# A minibinder for a dioxygenase ferredoxin subunit

The target is the naphthalene 1,2-dioxygenase system ferredoxin subunit/anthranilate 1,2-dioxygenase ferredoxin subunit from Alcaligenaceae.

Target sequence: MTPPDDWREACLSNDLPEAGTLAVTLDEQVFCLYRVEGATYATADRCSHGRGSLSEGILEAHTIECPFHQGCFDIRTGAPTALPCNRPVKTYATREADGVVWLNTSPRDVAGQP

Starting minibinder sequence: SNLSPKERREMERRAKRAALDAARLVFDTGDKGAVERALKKLNGEEREIFRIHWERWKRLYEKYQAELANQ

Predicted complex (target, then binder):
């Protein structure tokens, strides 16, 4: 089990299948969860242009495509992968243990500046 | 169905992609034939998945267009 500070229970492992996306709301903020090749990832759910929900888009490999042609993003880094979007989306750390996917609500760009 | 888990995921991804592409054609270009053309390329189970996602995309596009009209 992960520490309880910024770590929150996001979903059950069974709710997030391989190549799946899932929107979760924590403290009135919506996150998108992903599973790719067994690993879990998280971004903000709202596209950086503020109009689309990434969980409603299409996940191909590590790229999430917004449903409104507003951008594609690498789920590992939040970096845009196609024009016209040049703003990244926030990413968040995840951990999976004991059938639960945990999310750290401190974004990596803010809390974990390497 | 006797599909492996991987084959089922690919079937679902393909149907979801087809639905999104069709929605973009309908709502961005007015191509009213896009849905019928997409469905013709899918088998029966894929068509059911397509229809679920098509209804979601349609509602999302309508909501988005309504939000733009309120600006």
């Amino acid at each position: 089990m992960t520490p309880p500070d910024d770590w929150r229970e996001a979903c059950l492992s069974n709710d997030l299948p391989e190549a799946g996306t899932l929107a979760v709301t924590l403290d009135e903020q919506v996150f998108c969860l992903y599973r790719v090749e067994g690993a879990t990832y998280a971004t903000a759910d709202r596209c950086s242009h503020g109009r689309g929900s990434l969980s409603e888009g299409i996940l191909e490999a590590h790229t999430i495509e917004c449903p409104f042609h507003q951008g594609c993003f690498d789920i590992r880094t939040g970096a845009p992968t196609a024009l016209p979007c040049n703003r990244p989306v926030k990413t968040y750390a995840t951990r999976e243990a004991d059938g639960v996917v945990w999310l750290n609500t401190s974004p990596r760009d803010v809390a974990g500046q390497p | 169905s006797n599909l492996s888990p991987k084959e089922r995921r690919e079937m679902e991804r393909r149907a979801k992609r087809a639905a999104l592409d069709a929605a973009r054609l309908v709502f961005d270009t007015g191509d009213k034939g896009a849905v019928e053309r997409a469905l013709k390329k899918l088998n029966g189970e894929e068509r059911e998945i397509f229809r679920i996602h098509w209804e979601r995309w349609k509602r999302l596009y309508e909501k988005y267009q309504a939000e733009l009209a309120n600006q």

All structures here are computer models, and the effects on binding are predicted from them, not measured.

## The binder's first and third helices

What happens when the starting binder takes the edits Arg17Gln, Leu20Gly and Leu60Gln?

The variant ranks far worse than the starting design, which is the reference until something outranks it. In the reference's first helix, Arg17 forms a salt bridge with target Glu65 and lies against target Ile58, while Leu20 rests on target Ile58 and Pro67. Leu60, in the third helix, touches target Glu56. The variant cannot be placed reliably on the target, so its contacts are unknown. Losing a charge and a hydrophobic side chain beside Ile58 is a plausible cause, but the edits cannot be judged separately.

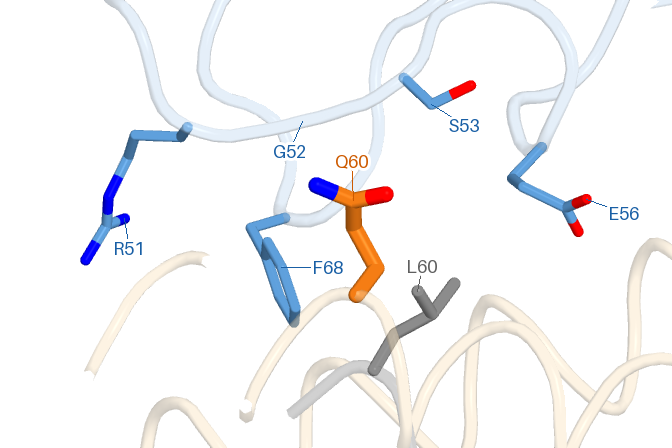
Leu60Gln near target Arg51, Ser53, Glu56 and Phe68, with the old side chain in gray, the new one in orange and target residues in blue. Each close-up shows one of several predicted models, with close polar atoms joined by dashes; the text counts only contacts that most of the models share.

How does the binder fare with Arg9Asp, Trp57His and Tyr64Asp?

This set is predicted to be harmful. In the reference, Arg9 touches target Glu18, Trp57 covers target Glu56 and Pro67, and Tyr64 leans on target Arg51 and Phe68. The edits shrink two aromatic side chains and put a negative charge where the binder faced a glutamate. Any of these could matter, and the variant's position on the target is too uncertain to tell which.

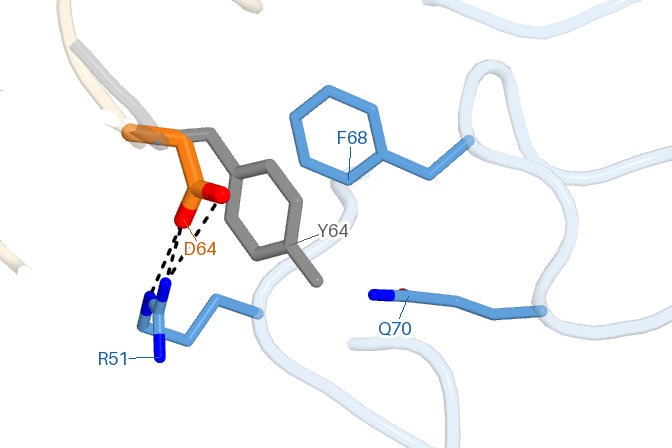
Tyr64Asp with target Arg51, Phe68 and Gln70.

What about Arg9Gln, Arg24Leu and Tyr64Met?

The variant ranks worse, with no dependable model of the complex. The reference's Arg24, in the first helix, forms a salt bridge with target Glu65, hydrogen-bonds to the backbone of target Cys66 and Pro67, and touches target His69. A leucine side chain can make none of those polar bonds. That makes it a suspect, though the edits facing target Glu18 and Arg51 may also contribute.

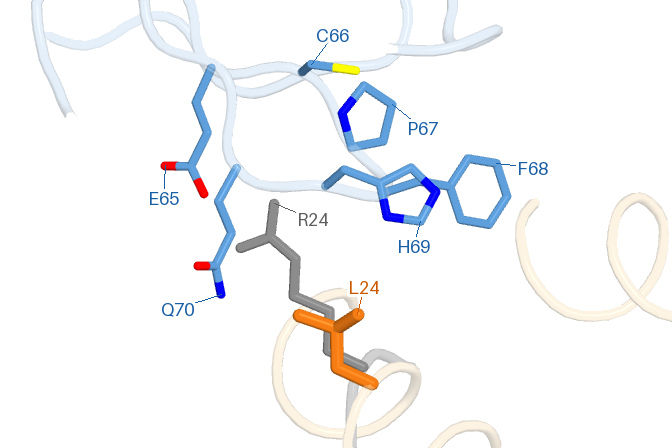
Arg24Leu beside the target stretch from Glu65 to Gln70.

What do Arg9Lys, Arg17Tyr and Tyr61Gly do together?

They are predicted to be very damaging. Lysine keeps the charge at binder position 9, but tyrosine cannot replace the salt bridge from Arg17 to target Glu65. Glycine removes the ring that Tyr61 lays against target Phe68, and it also tends to destabilize helices. These explanations rest on general chemistry, since no clear binding arrangement emerges.

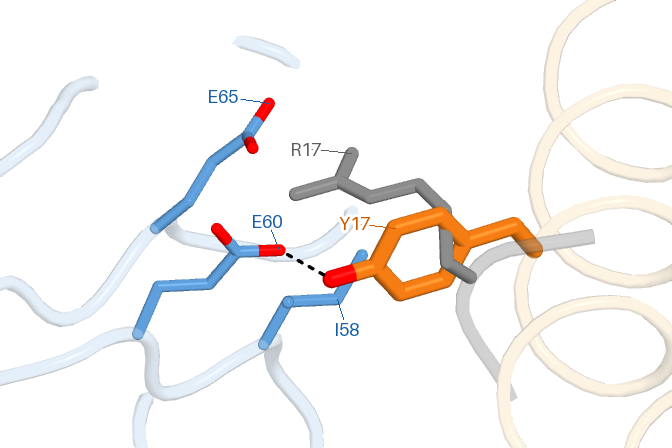
Arg17Tyr with target Ile58, Glu60 and Glu65.

How does the combination of Arg9Gln, Arg24Asp and Leu68Tyr compare?

It ranks far worse and cannot be placed with confidence, so the starting design remains the reference. Binder Leu68 has no consistent contact to lose, and Arg9 only touches target Glu18. Aspartate at position 24, however, would bring a negative charge toward target Glu65 and the neighboring backbone oxygens. Repulsion there is a reasonable guess, though this edit is not tested alone.

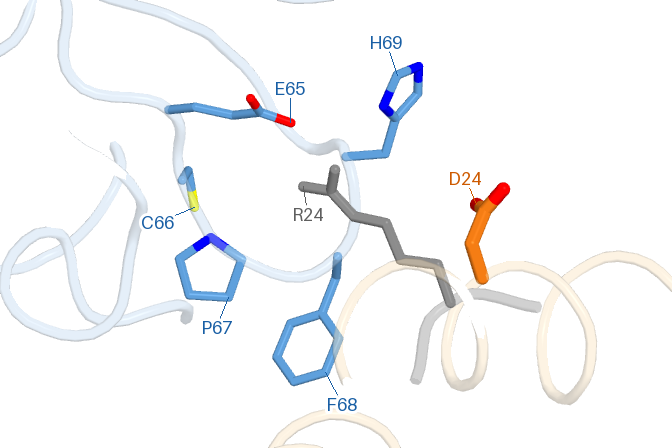
Arg24Asp with target Glu65, Cys66, Pro67, Phe68 and His69.

## Around target Pro67

What is the effect of Trp57Tyr by itself?

The edit is predicted to be advantageous. Tryptophan at this third-helix position lies against target Glu56 and Pro67. Tyrosine keeps the Pro67 contact and adds a hydrogen bond to the backbone of target Glu56, while binder Tyr64 gains a hydrogen bond to target His69. A smaller ring tipped with a hydroxyl seems to suit a spot that offers both a proline surface and an accessible backbone. This variant becomes the reference, and Tyr57 is carried forward.

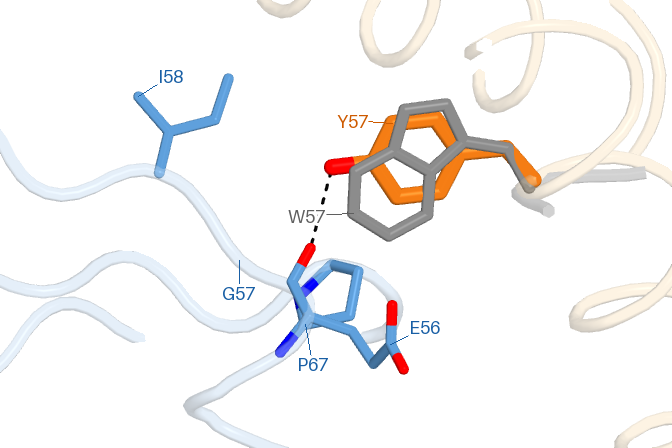
Trp57Tyr with target Glu56, Gly57, Ile58 and Pro67.

What happens when Arg24Leu is the only edit to this reference?

The variant ranks worse. Leucine settles against target Phe68 and His69, but arginine's salt bridge to target Glu65, its backbone hydrogen bonds to Cys66 and Pro67, and its contact with Gln70 are gone. A salt bridge between binder Glu67 and target Arg51 also disappears. Nonpolar contact with the nearby rings apparently does not make up for arginine's polar network.

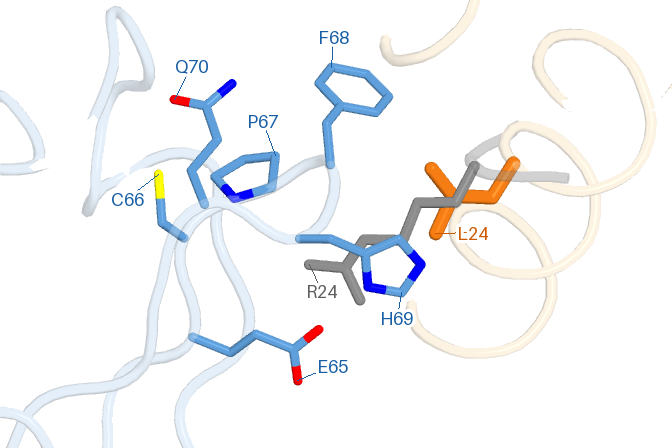
Arg24Leu with target Glu65, Cys66, Pro67, Phe68, His69 and Gln70.

## Charges across the interface

What comes of Lys16Gly, Arg24Lys and Leu60Glu?

The predicted effect is severely harmful, and the variant finds no well-defined position. In the reference, Lys16 hydrogen-bonds to the backbone of target Gly57 and lies along target Ile58, which glycine has no side chain to do. Leu60 touches target Glu56 and Phe68, so a glutamate there could be repelled by Glu56. Lysine at 24 keeps the charge but lacks arginine's broad array of hydrogen-bond donors. All three may contribute.

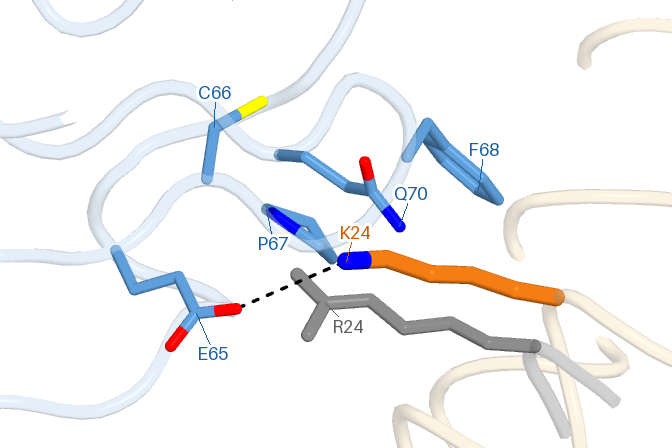
Arg24Lys with target Glu65, Cys66, Pro67, Phe68 and Gln70.

And what of Arg17Ile, Arg24Lys and Leu60Arg?

This variant ranks far worse, again without a trustworthy model of the complex. Both binder arginines that pair with target Glu65 are replaced, one by an uncharged residue. Arginine at 60 might complement target Glu56, but it would also sit near target Arg51. With Arg24Lys present here and in the previous variant, neither result reveals whether position 60 accepts a charge.

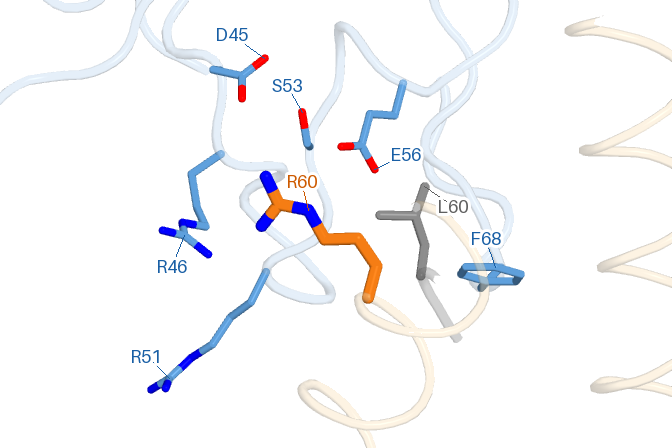
Leu60Arg with target Asp45, Arg46, Arg51, Ser53, Glu56 and Phe68.

How do Arg24Ile, Arg56Glu and Gln71Glu affect the design?

Together they are predicted to be highly damaging. Like leucine, isoleucine at 24 trades arginine's polar bonds for contact with target Phe68 and His69. Binder Arg56, in the third helix, has a salt bridge to target Glu56, and its replacement makes no lasting contact. At the binder's C-terminus, Glu71 forms a salt bridge with target Arg51, which glutamine only grazes. Binder Tyr64 gains contact with target Gly52 but loses its hydrogen bond to His69. The new charge pair seems to be outweighed by the loss of both arginines.

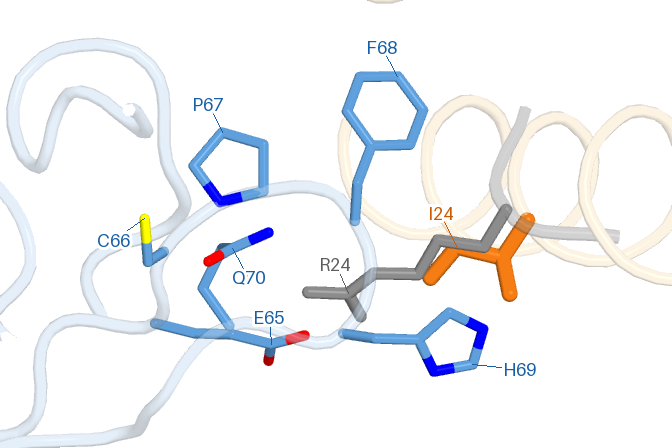
Arg24Ile beside target residues Glu65 through Gln70.

What does Arg9His do alone?

It ranks worse. In this reference Arg9 only brushes target Glu18, whereas histidine touches target Ala19 and hydrogen-bonds to its backbone. The local contacts therefore do not explain the result. Weaker long-range attraction to the target's glutamates might play a part, as might the loss of the distant hydrogen bond between binder Tyr64 and target His69.

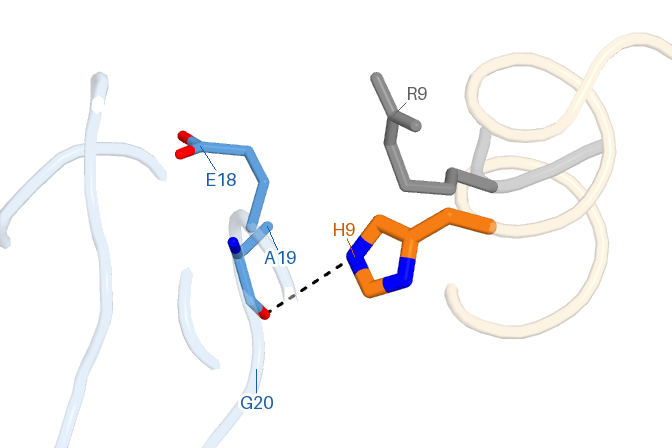
Arg9His with target Glu18, Ala19 and Gly20.

What follows from reversing a charge with Glu67Lys?

The edit is predicted to be tolerated, ranking about level with the reference. Binder Glu67, near the end of the third helix, forms a salt bridge with target Arg51, and lysine makes no regular contact. This pairing appears dispensable, perhaps because water competes well for charges at the edge of an interface. The reference keeps Glu67.

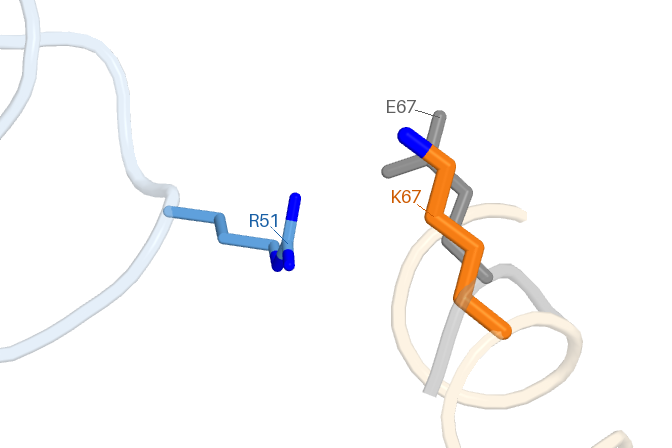
Glu67Lys with target Arg51.

## The third helix and target Phe68

How does the binder respond to Tyr57Asn, Tyr61Arg and Tyr64Phe?

The set is predicted to be harmful. Asn57 hydrogen-bonds to the backbone of target Pro67, but gives up tyrosine's ring contact there and its bond to target Glu56. Arg61 still touches target Phe68 and adds a hydrogen bond to its backbone. Phe64 stays against target Arg51 while losing Phe68 and His69, and binder Arg13 gains contact with target Ile58. The new bonds may not compensate for the reduced aromatic contact, although no single edit can be blamed.

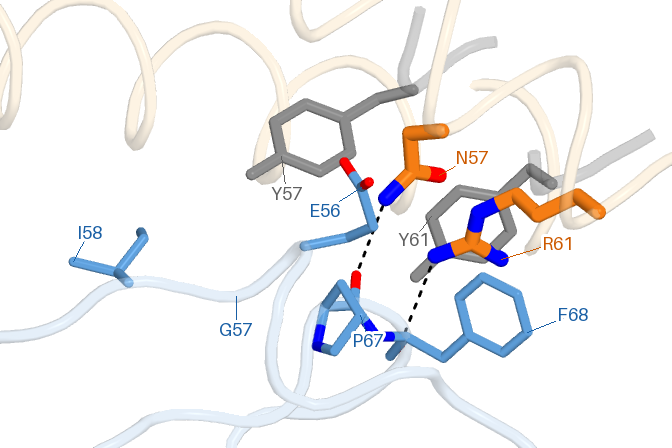
Tyr57Asn and Tyr61Arg with target Glu56, Gly57, Ile58, Pro67 and Phe68.

What is the result of Leu3Met, Tyr61Phe and Tyr64Glu?

This combination is predicted to be helpful. Binder position 3, in a loop, makes no sustained target contact before or after. Phe61 rests on target Phe68 just as tyrosine does. Glu64 gives up tyrosine's contacts with target His69, but keeps touching Phe68 and forms a salt bridge with target Arg51. Binder Arg24 now touches and hydrogen-bonds to His69, while Tyr57 loses its contact with target Pro67.

The new salt bridge is an appealing explanation, but the gain belongs to the set as a whole. Aspartate at 64 appeared earlier in a lower-ranking combination, so a negative charge there is no guarantee. All three edits are carried forward in the new reference.

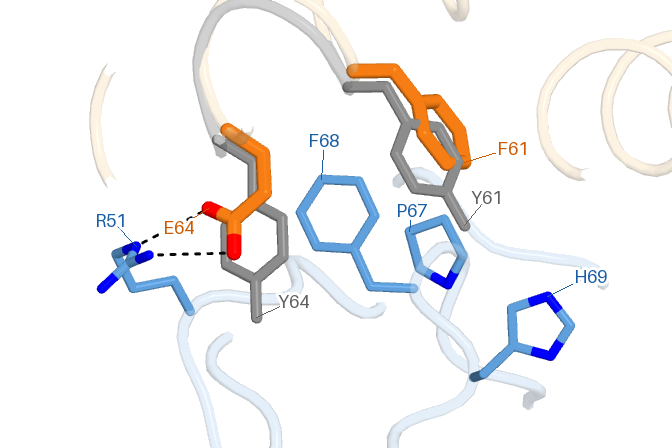
Tyr64Glu and Tyr61Phe with target Arg51, Pro67, Phe68 and His69.

## Facing target Glu56 and Glu60

What happens with Arg56Met?

The variant ranks worse. Binder Arg56 lies against target Glu56 and forms a salt bridge with it, while methionine, long but uncharged, hardly reaches it. Elsewhere, binder Glu64 sits more snugly against target Arg51, and binder Arg13 less so against target Glu60. The result suggests that length alone is not enough at position 56.

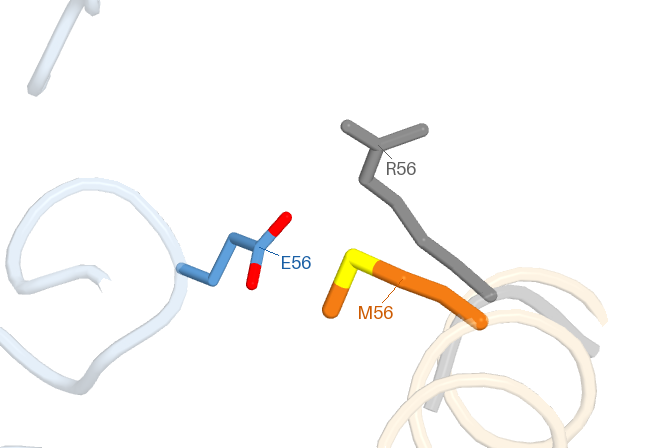
Binder edit Arg56Met with target Glu56.

And with Arg56Glu on its own?

This edit is predicted to be damaging. The binder's new glutamate makes no stable contact with target Glu56, as expected for like charges, and a salt bridge from binder Arg17 to target Glu60 is also lost. Since both neutral and negative replacements rank worse, the positive charge is probably what this position contributes.

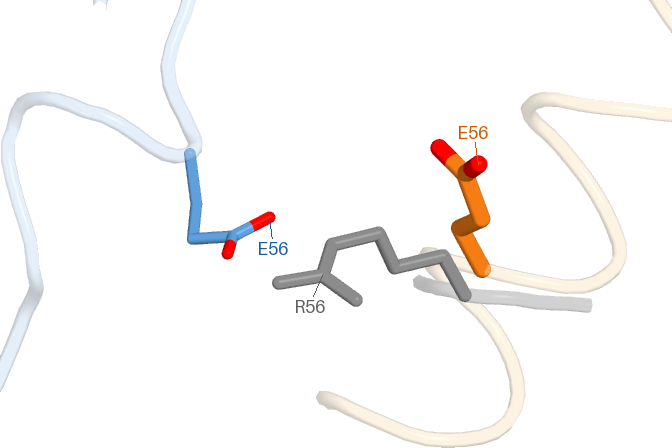
Binder edit Arg56Glu with target Glu56.

What difference does Arg13Lys make?

It is predicted to be harmless, with no clear gain. Lysine keeps the salt bridge from this first-helix position to target Glu60, though it does not lie against that residue as arginine does. Binder Arg17 loses its own bridge to Glu60, at no evident cost. Either positive side chain seems adequate at 13, and the reference keeps arginine.

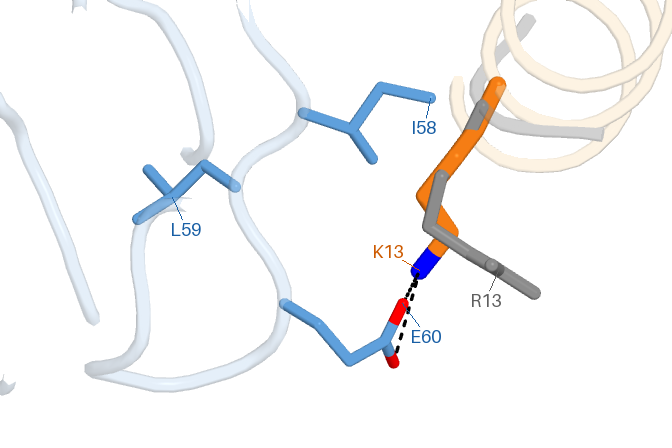
Arg13Lys with target Ile58, Leu59 and Glu60.

## The whole interface

The best design carries Leu3Met, Trp57Tyr, Tyr61Phe and Tyr64Glu. It ranks far better than the starting design, and its interface is modelled with confidence.

Final sequence: SNMSPKERREMERRAKRAALDAARLVFDTGDKGAVERALKKLNGEEREIFRIHWERYKRLFEKEQAELANQ

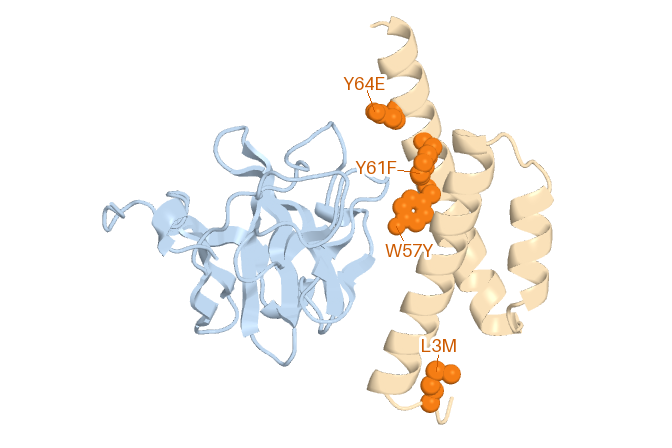
The final complex, with the target in pale blue, the binder in pale orange and the side chains that differ from the start as orange spheres.

What does this target want from a binder?

The predictions favor positive side chains facing the target's glutamates. The clearest cases are binder Arg24, which reaches target Glu65, His69 and the backbone of Cys66 and Pro67, and binder Arg56, which pairs with target Glu56. Position 13 accepts arginine or lysine opposite target Glu60, and position 9 prefers arginine to histidine. Binder Lys16, Arg17 and Leu20 cover target Ile58, with Arg17 also bridging to Glu60 and Glu65. They look worth keeping, though they are changed only in combinations.

On the third helix, the predictions favor tyrosine over tryptophan at 57, where it bonds to the target's backbone. Leu60 against target Glu56, Phe61 against Phe68 and Glu64 opposite Arg51 complete the best arrangement, although none is tested alone. The charge at binder position 67 seems to matter little.

The predictions argue against nonpolar or acidic replacements for Arg24 and Arg56. Glycine at contacting helix positions also appears only in variants that rank far worse. A new hydrogen bond or salt bridge is not enough reason to keep an edit, since several variants gain one and still rank worse.